The surface this nanobody covers on its target, a bacterial PIG-L family deacetylase, is built around the exposed face of a helix and the loop that follows it. Asparagines, an alanine and a glutamate line the helix, and neighbouring strands and helices add charged residues around the edge. Every structure and outcome described here is a computational prediction, and none comes from an assay.

Target sequence: MSTILVIAPHPDDETLGCGGTLLRHKDNGDDIHWLIVTEMTVEHGFTQERINNREKEINEVANLYGFDSVSKLGFPTARLDTVPVEKLVQQIGETIHRIRPDIIYLPYPGDIHSDHKFVFESGLSCTKWFRYSYIKRILVYETLSETEFGINPSNIKFTPNVYVDITRYLDQKIEIMKVFKSEMGEYPFPRSDQAIKALSAYRGATSGFPFAESFMLIKEVM

Starting nanobody: QVQLVESGGGLVQPGGSLRLSCAASGFTFKDYRMYWVRQAPGKGPEWLSHMTGSSRSTKYTDSVKGRFTISRDNAKNTLYLQMNSLKPDDTAVYYCVAKYLSDPNENYWGQGTQVTVSS

Modelled complex:
């Protein structure tokens, strides 16, 4: 039995990158925890109605996965560049200390959305063995609609070395993603039923499964 | 008008069984994590068991694990506790509690049902 923390810049990133894997963890008797770093606010142009609907969506998704906890840091969405890095590191670190996960999932830092880079860097700062001795594995997930557009010629591409069979969980992943009503669109929109299935099939074909999710393993301590 | 109404309590002999029910109304039942909590005379509350709306997360405290089973029927807005192998130490008022998973300050309590385990 493992204690799992998925760190999501925004609600839905955890499902796009890890939805099948999170369901699989839960079926294996693991405890799963969700850290959401950003929120929508009226101050930054979101209606109260949209904010309220997102809160309901977060709760519904948490129940569908069976998340053992949900932590929300409340930083402004799409504006992590305006947040002092020490504040982001402190709050992520406090959450990690409270949960004491042995496995952490982080977003890929090369994703086109800048919030993913800041969350990755700050999350990784909270993984040194002498401060966070319980962390045994650190994995990085790809995010459909973010990773494939985040091409920087000077960076290494998302190059997965861990593949998780999600064949039994793909349908549930898609149904959970549909709870985030405003995030899904019709193909060829990248967050679509067809695109989610296609990515999973591609990763499956790479790894000998009908459908898979893939990750970059950054560090493992055995 | 949020209501949680427990029923199914009563007097039972040691080794016996009871099934508690908690009927919920006035909120979207499937969105709430549901708990059973008991309070014996002169003691603080003991959080016995809980489950999420999806039933993917089900937990028990050690004192009841293997003897009690939590379940829910989201179509009937009802939470259940099957209590087997009852002991005198299980004598308490049993409460149903609903908590919103993403906002722990939003919670509701039932009025409780008395369970007495005695010869």

Numbering is sequential along each chain, with no antibody scheme applied. At the start, the binder's CDR1 meets target N59, E60 and N63, with binder R33 reaching the backbone of target F67. CDR2 lies over the end of the helix and the loop, and CDR3 sits around target N59. Each variant is made from the reference, meaning the best design so far, and compared with it.

Q: Where is the D31Q variant predicted to land relative to the reference?

A: Below it. Binder D31, in CDR1, hydrogen-bonds through its backbone to target N59 and N63. Glutamine has the same backbone atoms, yet the variant yields no reliable bound structure, so the contacts leave the loss unexplained.

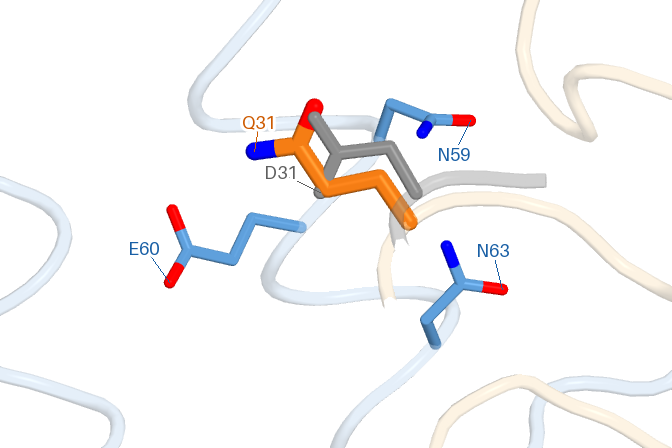
D31Q near target N59, E60 and N63, with the old side chain gray, the new one orange and target residues blue. The close-ups each come from a single predicted structure, whose polar contacts are dashed; the description keeps to bonds found in a majority of the models.

Q: Does Y100E raise, lower or preserve predicted binding?

A: It lowers it. Binder Y100, in CDR3, rests against target N59, and with glutamate there the binder's placement becomes uncertain. Trading a broad ring for a charged group plausibly removes useful packing.

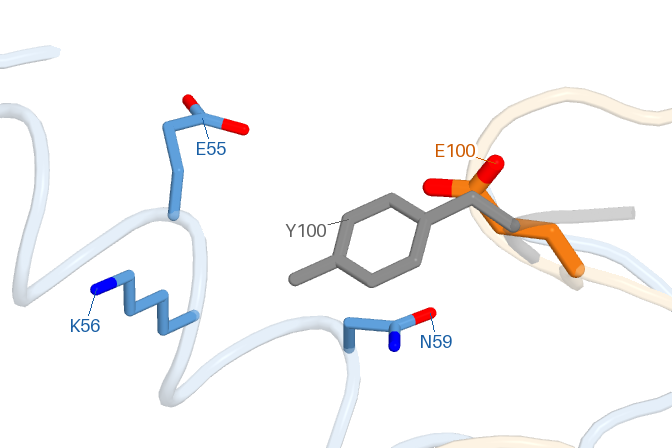
Y100E beside target E55, K56 and N59.

Q: How does Y100L affect the computed favourability of binding?

A: It goes down, and no dependable pose emerges. Leucine is hydrophobic and uncharged, which suggests that a greasy side chain alone cannot replace the tyrosine against target N59.

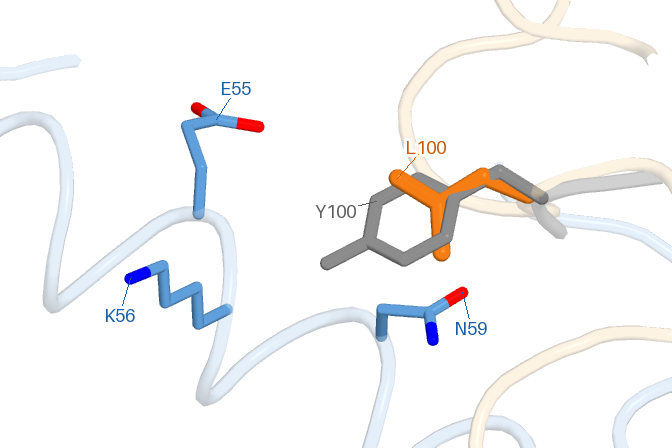
Y100L with target E55, K56 and N59.

Q: Is S102Q expected to help or hurt?

A: It hurts. Binder S102, in CDR3, nestles against target N59 while its backbone hydrogen-bonds to target N59 and K72. The variant cannot be placed with confidence, perhaps because the longer glutamine keeps that backbone from approaching.

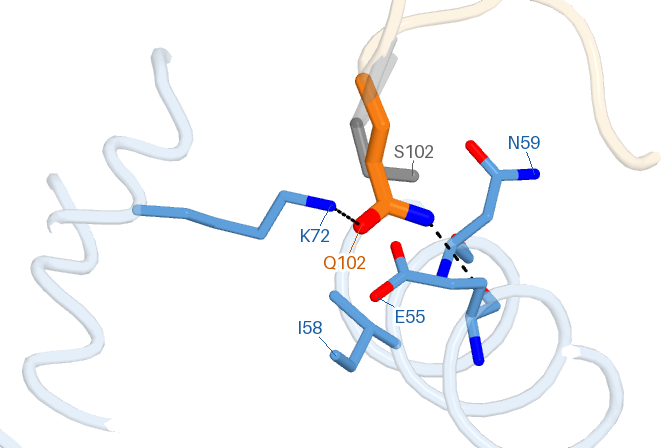
S102Q among target E55, I58, N59 and K72.

Q: Is modelled binding preserved in the S54P variant?

A: Yes, essentially. Binder S54, in CDR2, hydrogen-bonds to the backbone of target N63 and touches L64, whereas proline simply leans on both. Elsewhere, binder S102 gains a hydrogen bond to the backbone of target E55, binder R56 loses target D27 and Y65, and binder S57 leaves target G66. The changes appear to cancel, and the starting design remains the reference.

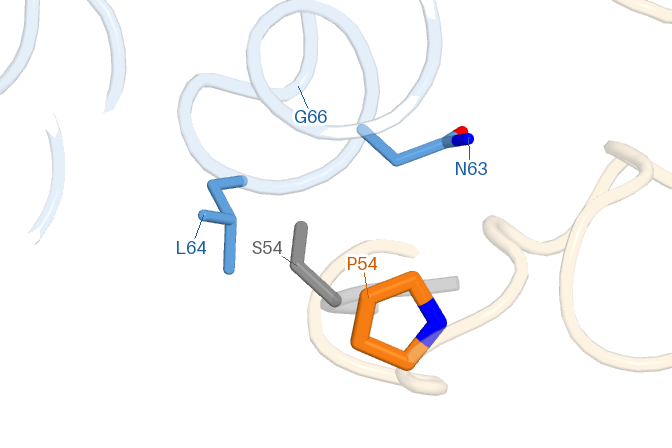
S54P next to target N63, L64 and G66.

Q: Where do the predictions put S57Y relative to the reference?

A: Far above it. Binder S57, in CDR2, touches target G66 and hydrogen-bonds to D68. Tyrosine gives up that bond and spreads across target K26, Y65 and G66. Glycine leaves its backbone exposed and lysine offers a long aliphatic stem, so a flat ring probably fits well here. The gain comes even though binder S54 loses target N63 and L64, and binder R56 loses its salt bridge to target D27. S57Y is carried forward.

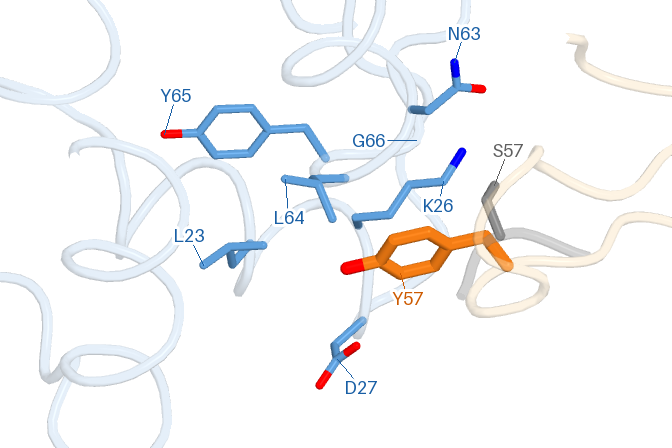
S57Y, with the old binder laid onto the new pose, near target K26, D27, Y65 and G66.

Q: Does S102F raise, lower or preserve computed binding?

A: It lowers it sharply. In this reference, binder S102 hydrogen-bonds to target E55, fits against I58 and N59, and keeps its backbone bonds to N59 and K72. Phenylalanine gives no trustworthy pose, and like glutamine it is probably too large for the space.

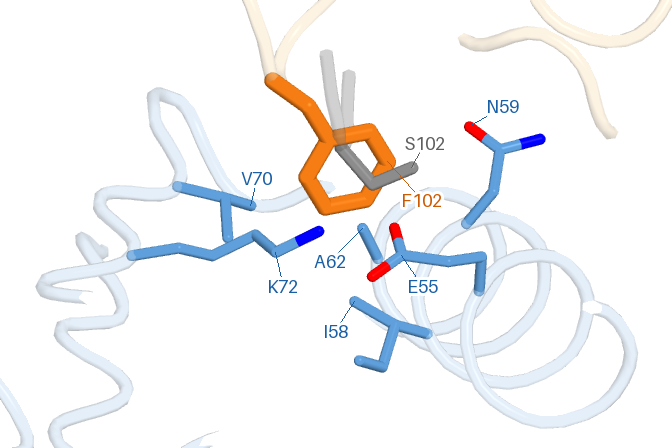
S102F among target E55, I58, N59, A62, V70 and K72.

Q: What does R56K do to the predicted favourability of binding?

A: It leaves it about the same. Binder R56, in CDR2, hydrogen-bonds to target Q172, and lysine, also long and positive, does likewise. In the variant, binder D103 also comes close to the similarly charged target E55. The reference keeps arginine.

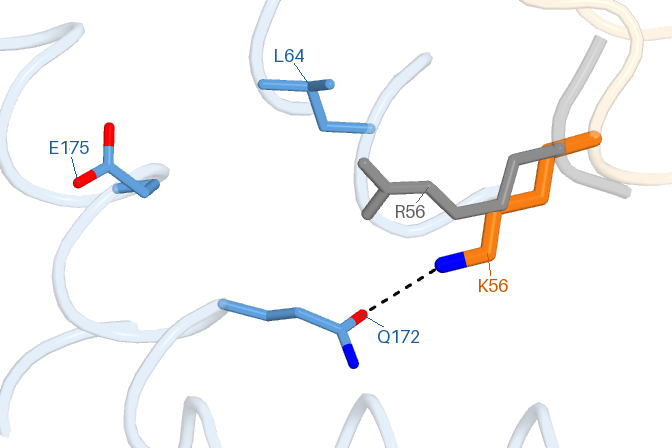
R56K near target L64, Q172 and E175.

Q: Does Y100S help or hurt in the model?

A: It hurts badly. Serine has little surface to replace the ring lying on target N59, and the complex is no longer reliably defined. With acidic, aliphatic and small polar replacements all falling short, the ring itself seems to matter.

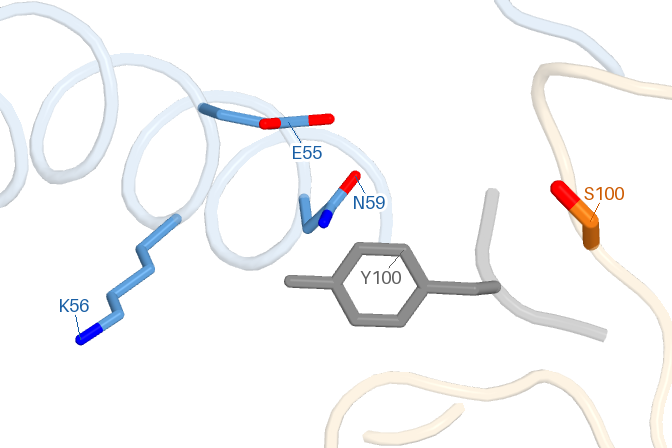
Y100S alongside target E55, K56 and N59.

Q: Does predicted binding hold up in the R56V variant?

A: No, it is reduced. Valine loses the hydrogen bond to target Q172 and finds no lasting partner, and the backbone of binder G53 loses its bond to target N63. Set beside lysine, this suggests that position 56 needs reach and a polar or positive tip.

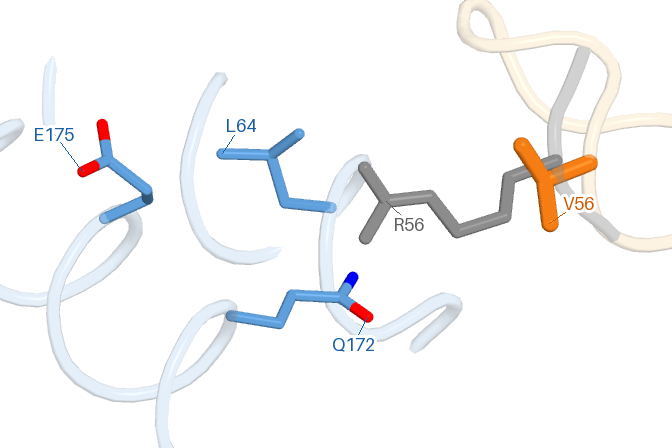
R56V with target L64, Q172 and E175.

Q: Where is L101R computed to stand against the reference?

A: Far below it. Binder L101, in CDR3, covers target A62 and N63 and hydrogen-bonds through its backbone to N59. Arginine leaves the binding pose in doubt. A likely reason is the cost of burying a charge against alanine's methyl group.

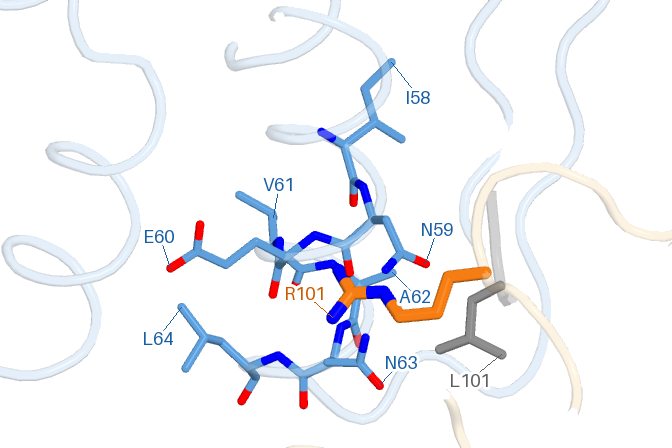
L101R, with the variant laid onto the earlier design's pose, along target I58 to L64.

Q: Is G53H expected to raise, lower or preserve binding?

A: It preserves it. The backbone hydrogen bond from binder G53, in CDR2, to target N63 gives way to histidine resting on that residue. Target N63 also gains a hydrogen bond from binder R33 while losing binder D31 and L101, and binder S102 settles against target E55. The exchange looks even, and the edit is not kept.

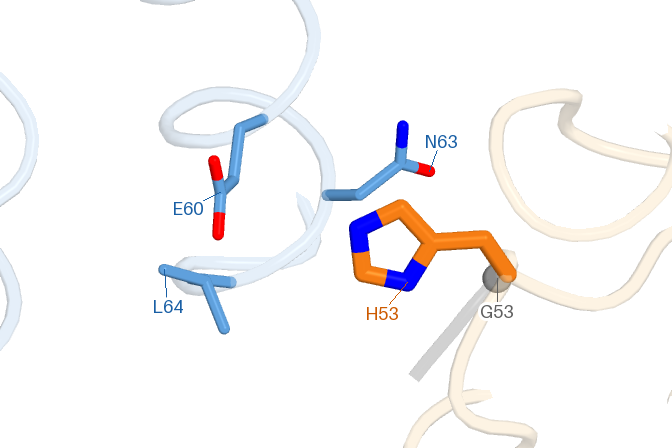
G53H beside target E60, N63 and L64.

Q: How does the modelled favourability of binding respond to E106K?

A: It goes up greatly. Binder E106, in CDR3, has no consistent target contact, and lysine only grazes target E55. So light a touch hardly explains the gain, but reversing a charge near a glutamate could ease repulsion at a distance. Binder R33 and T52 also engage target N63 in place of binder D31, G53 and L101, and binder S102 presses against target E55. E106K joins S57Y in the reference.

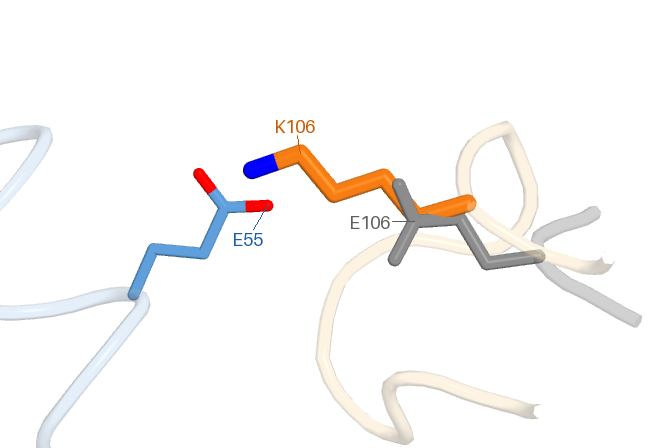
E106K and target E55.

Q: Does D103E help or hurt predicted binding?

A: It hurts. Binder D103, in CDR3, lies against target E55, negative beside negative, and the longer glutamate retains that pairing. The backbones of binder D31 and G53 regain target N63, and that of binder S102 regains target N59. Meanwhile binder R33 and T52 lose target N63, and binder R56 loses a hydrogen bond to the backbone of target L64. No single change clearly accounts for the drop.

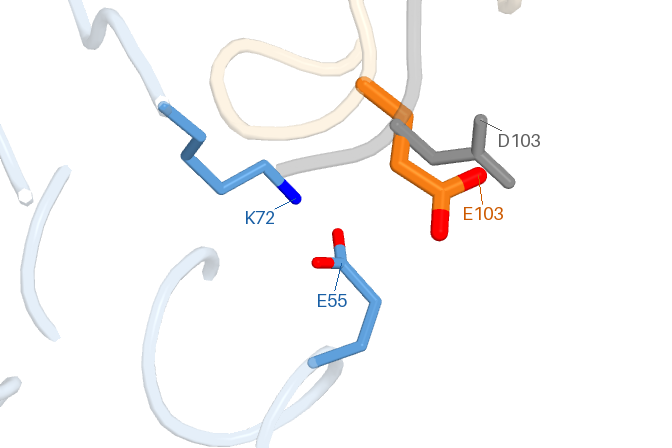
D103E near target E55 and K72.

Q: Is computed binding preserved when S102F is made in the reference that now carries E106K?

A: No, it is greatly reduced. Binder S102 is tucked against target E55, I58 and N59, with hydrogen bonds to the backbone of E55 and to K72. Phenylalanine again produces no credible pose, suggesting that the size limit persists.

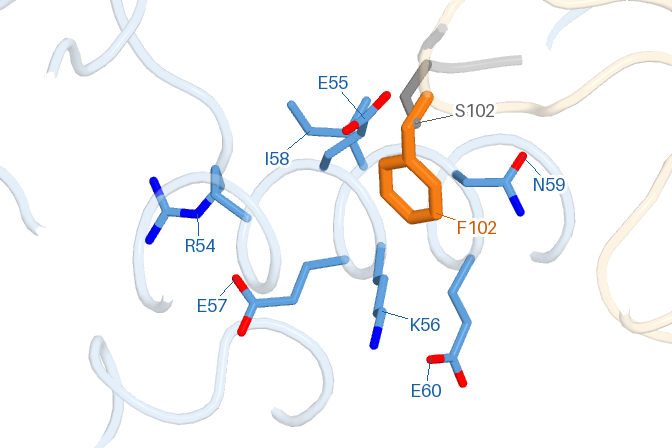
S102F, with the variant laid onto the earlier design's pose, along target R54 to E60.

Q: Where does D103N land relative to the reference in the predictions?

A: Above it. Asparagine is about the size of aspartate and still rests on target E55, but its neutral amide hydrogen-bonds to that glutamate. Turning a repulsion into a bond probably explains the gain, and the edit is kept.

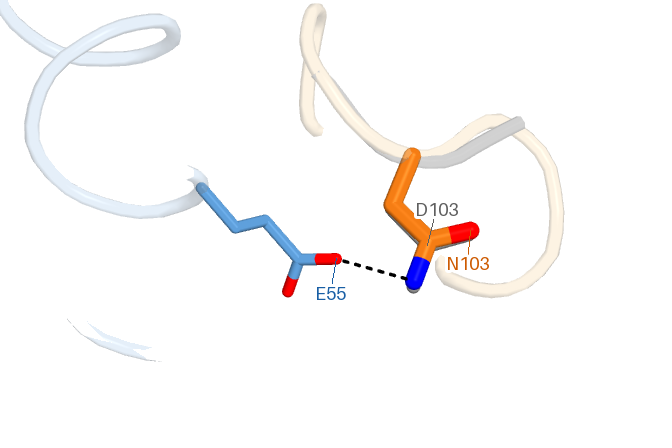
D103N and target E55.

The best design overall is S57Y/D103N/E106K, which is predicted to bind far better than the start. Its interface is modelled with confidence, and binder K106 now forms a salt bridge with target E55.

Final nanobody: QVQLVESGGGLVQPGGSLRLSCAASGFTFKDYRMYWVRQAPGKGPEWLSHMTGSSRYTKYTDSVKGRFTISRDNAKNTLYLQMNSLKPDDTAVYYCVAKYLSNPNKNYWGQGTQVTVSS

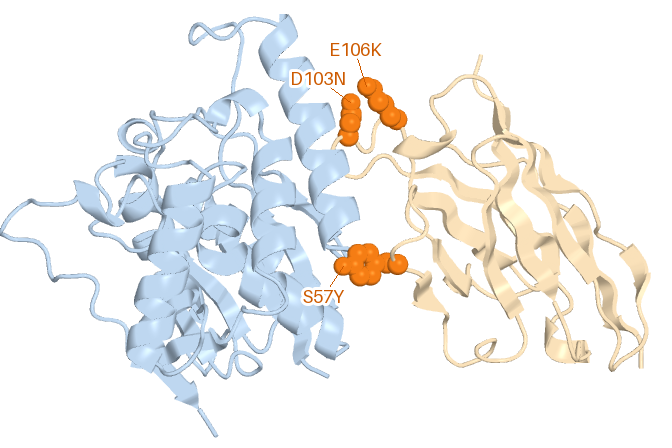
The whole final complex, with the target pale blue, the binder pale orange and the side chains of S57Y/D103N/E106K as orange spheres.

What, then, does this target want from a binder? Around target E55, the predictions favour a neutral hydrogen-bond donor at binder position 103 and a positive side chain at 106. Over target K26, Y65 and G66, they favour a tyrosine ring at binder position 57. Along the helix, they favour keeping the binder's aromatic Y100, hydrophobic L101 and small S102, together with D31 and a long, positive residue at 56. Binder R33, which bonds to target A62, N63 and F67, and binder K59, which forms salt bridges with target D31 and D68, also belong to the interface, although no variant tests them.

Binder positions 53 and 54 tolerate histidine and proline respectively, without predicted gain. The changes to avoid in the binder, as far as the predictions go, are bulk at 102, arginine at 101, loss of the ring at 100, a short hydrophobic residue at 56, and acidic side chains near target E55.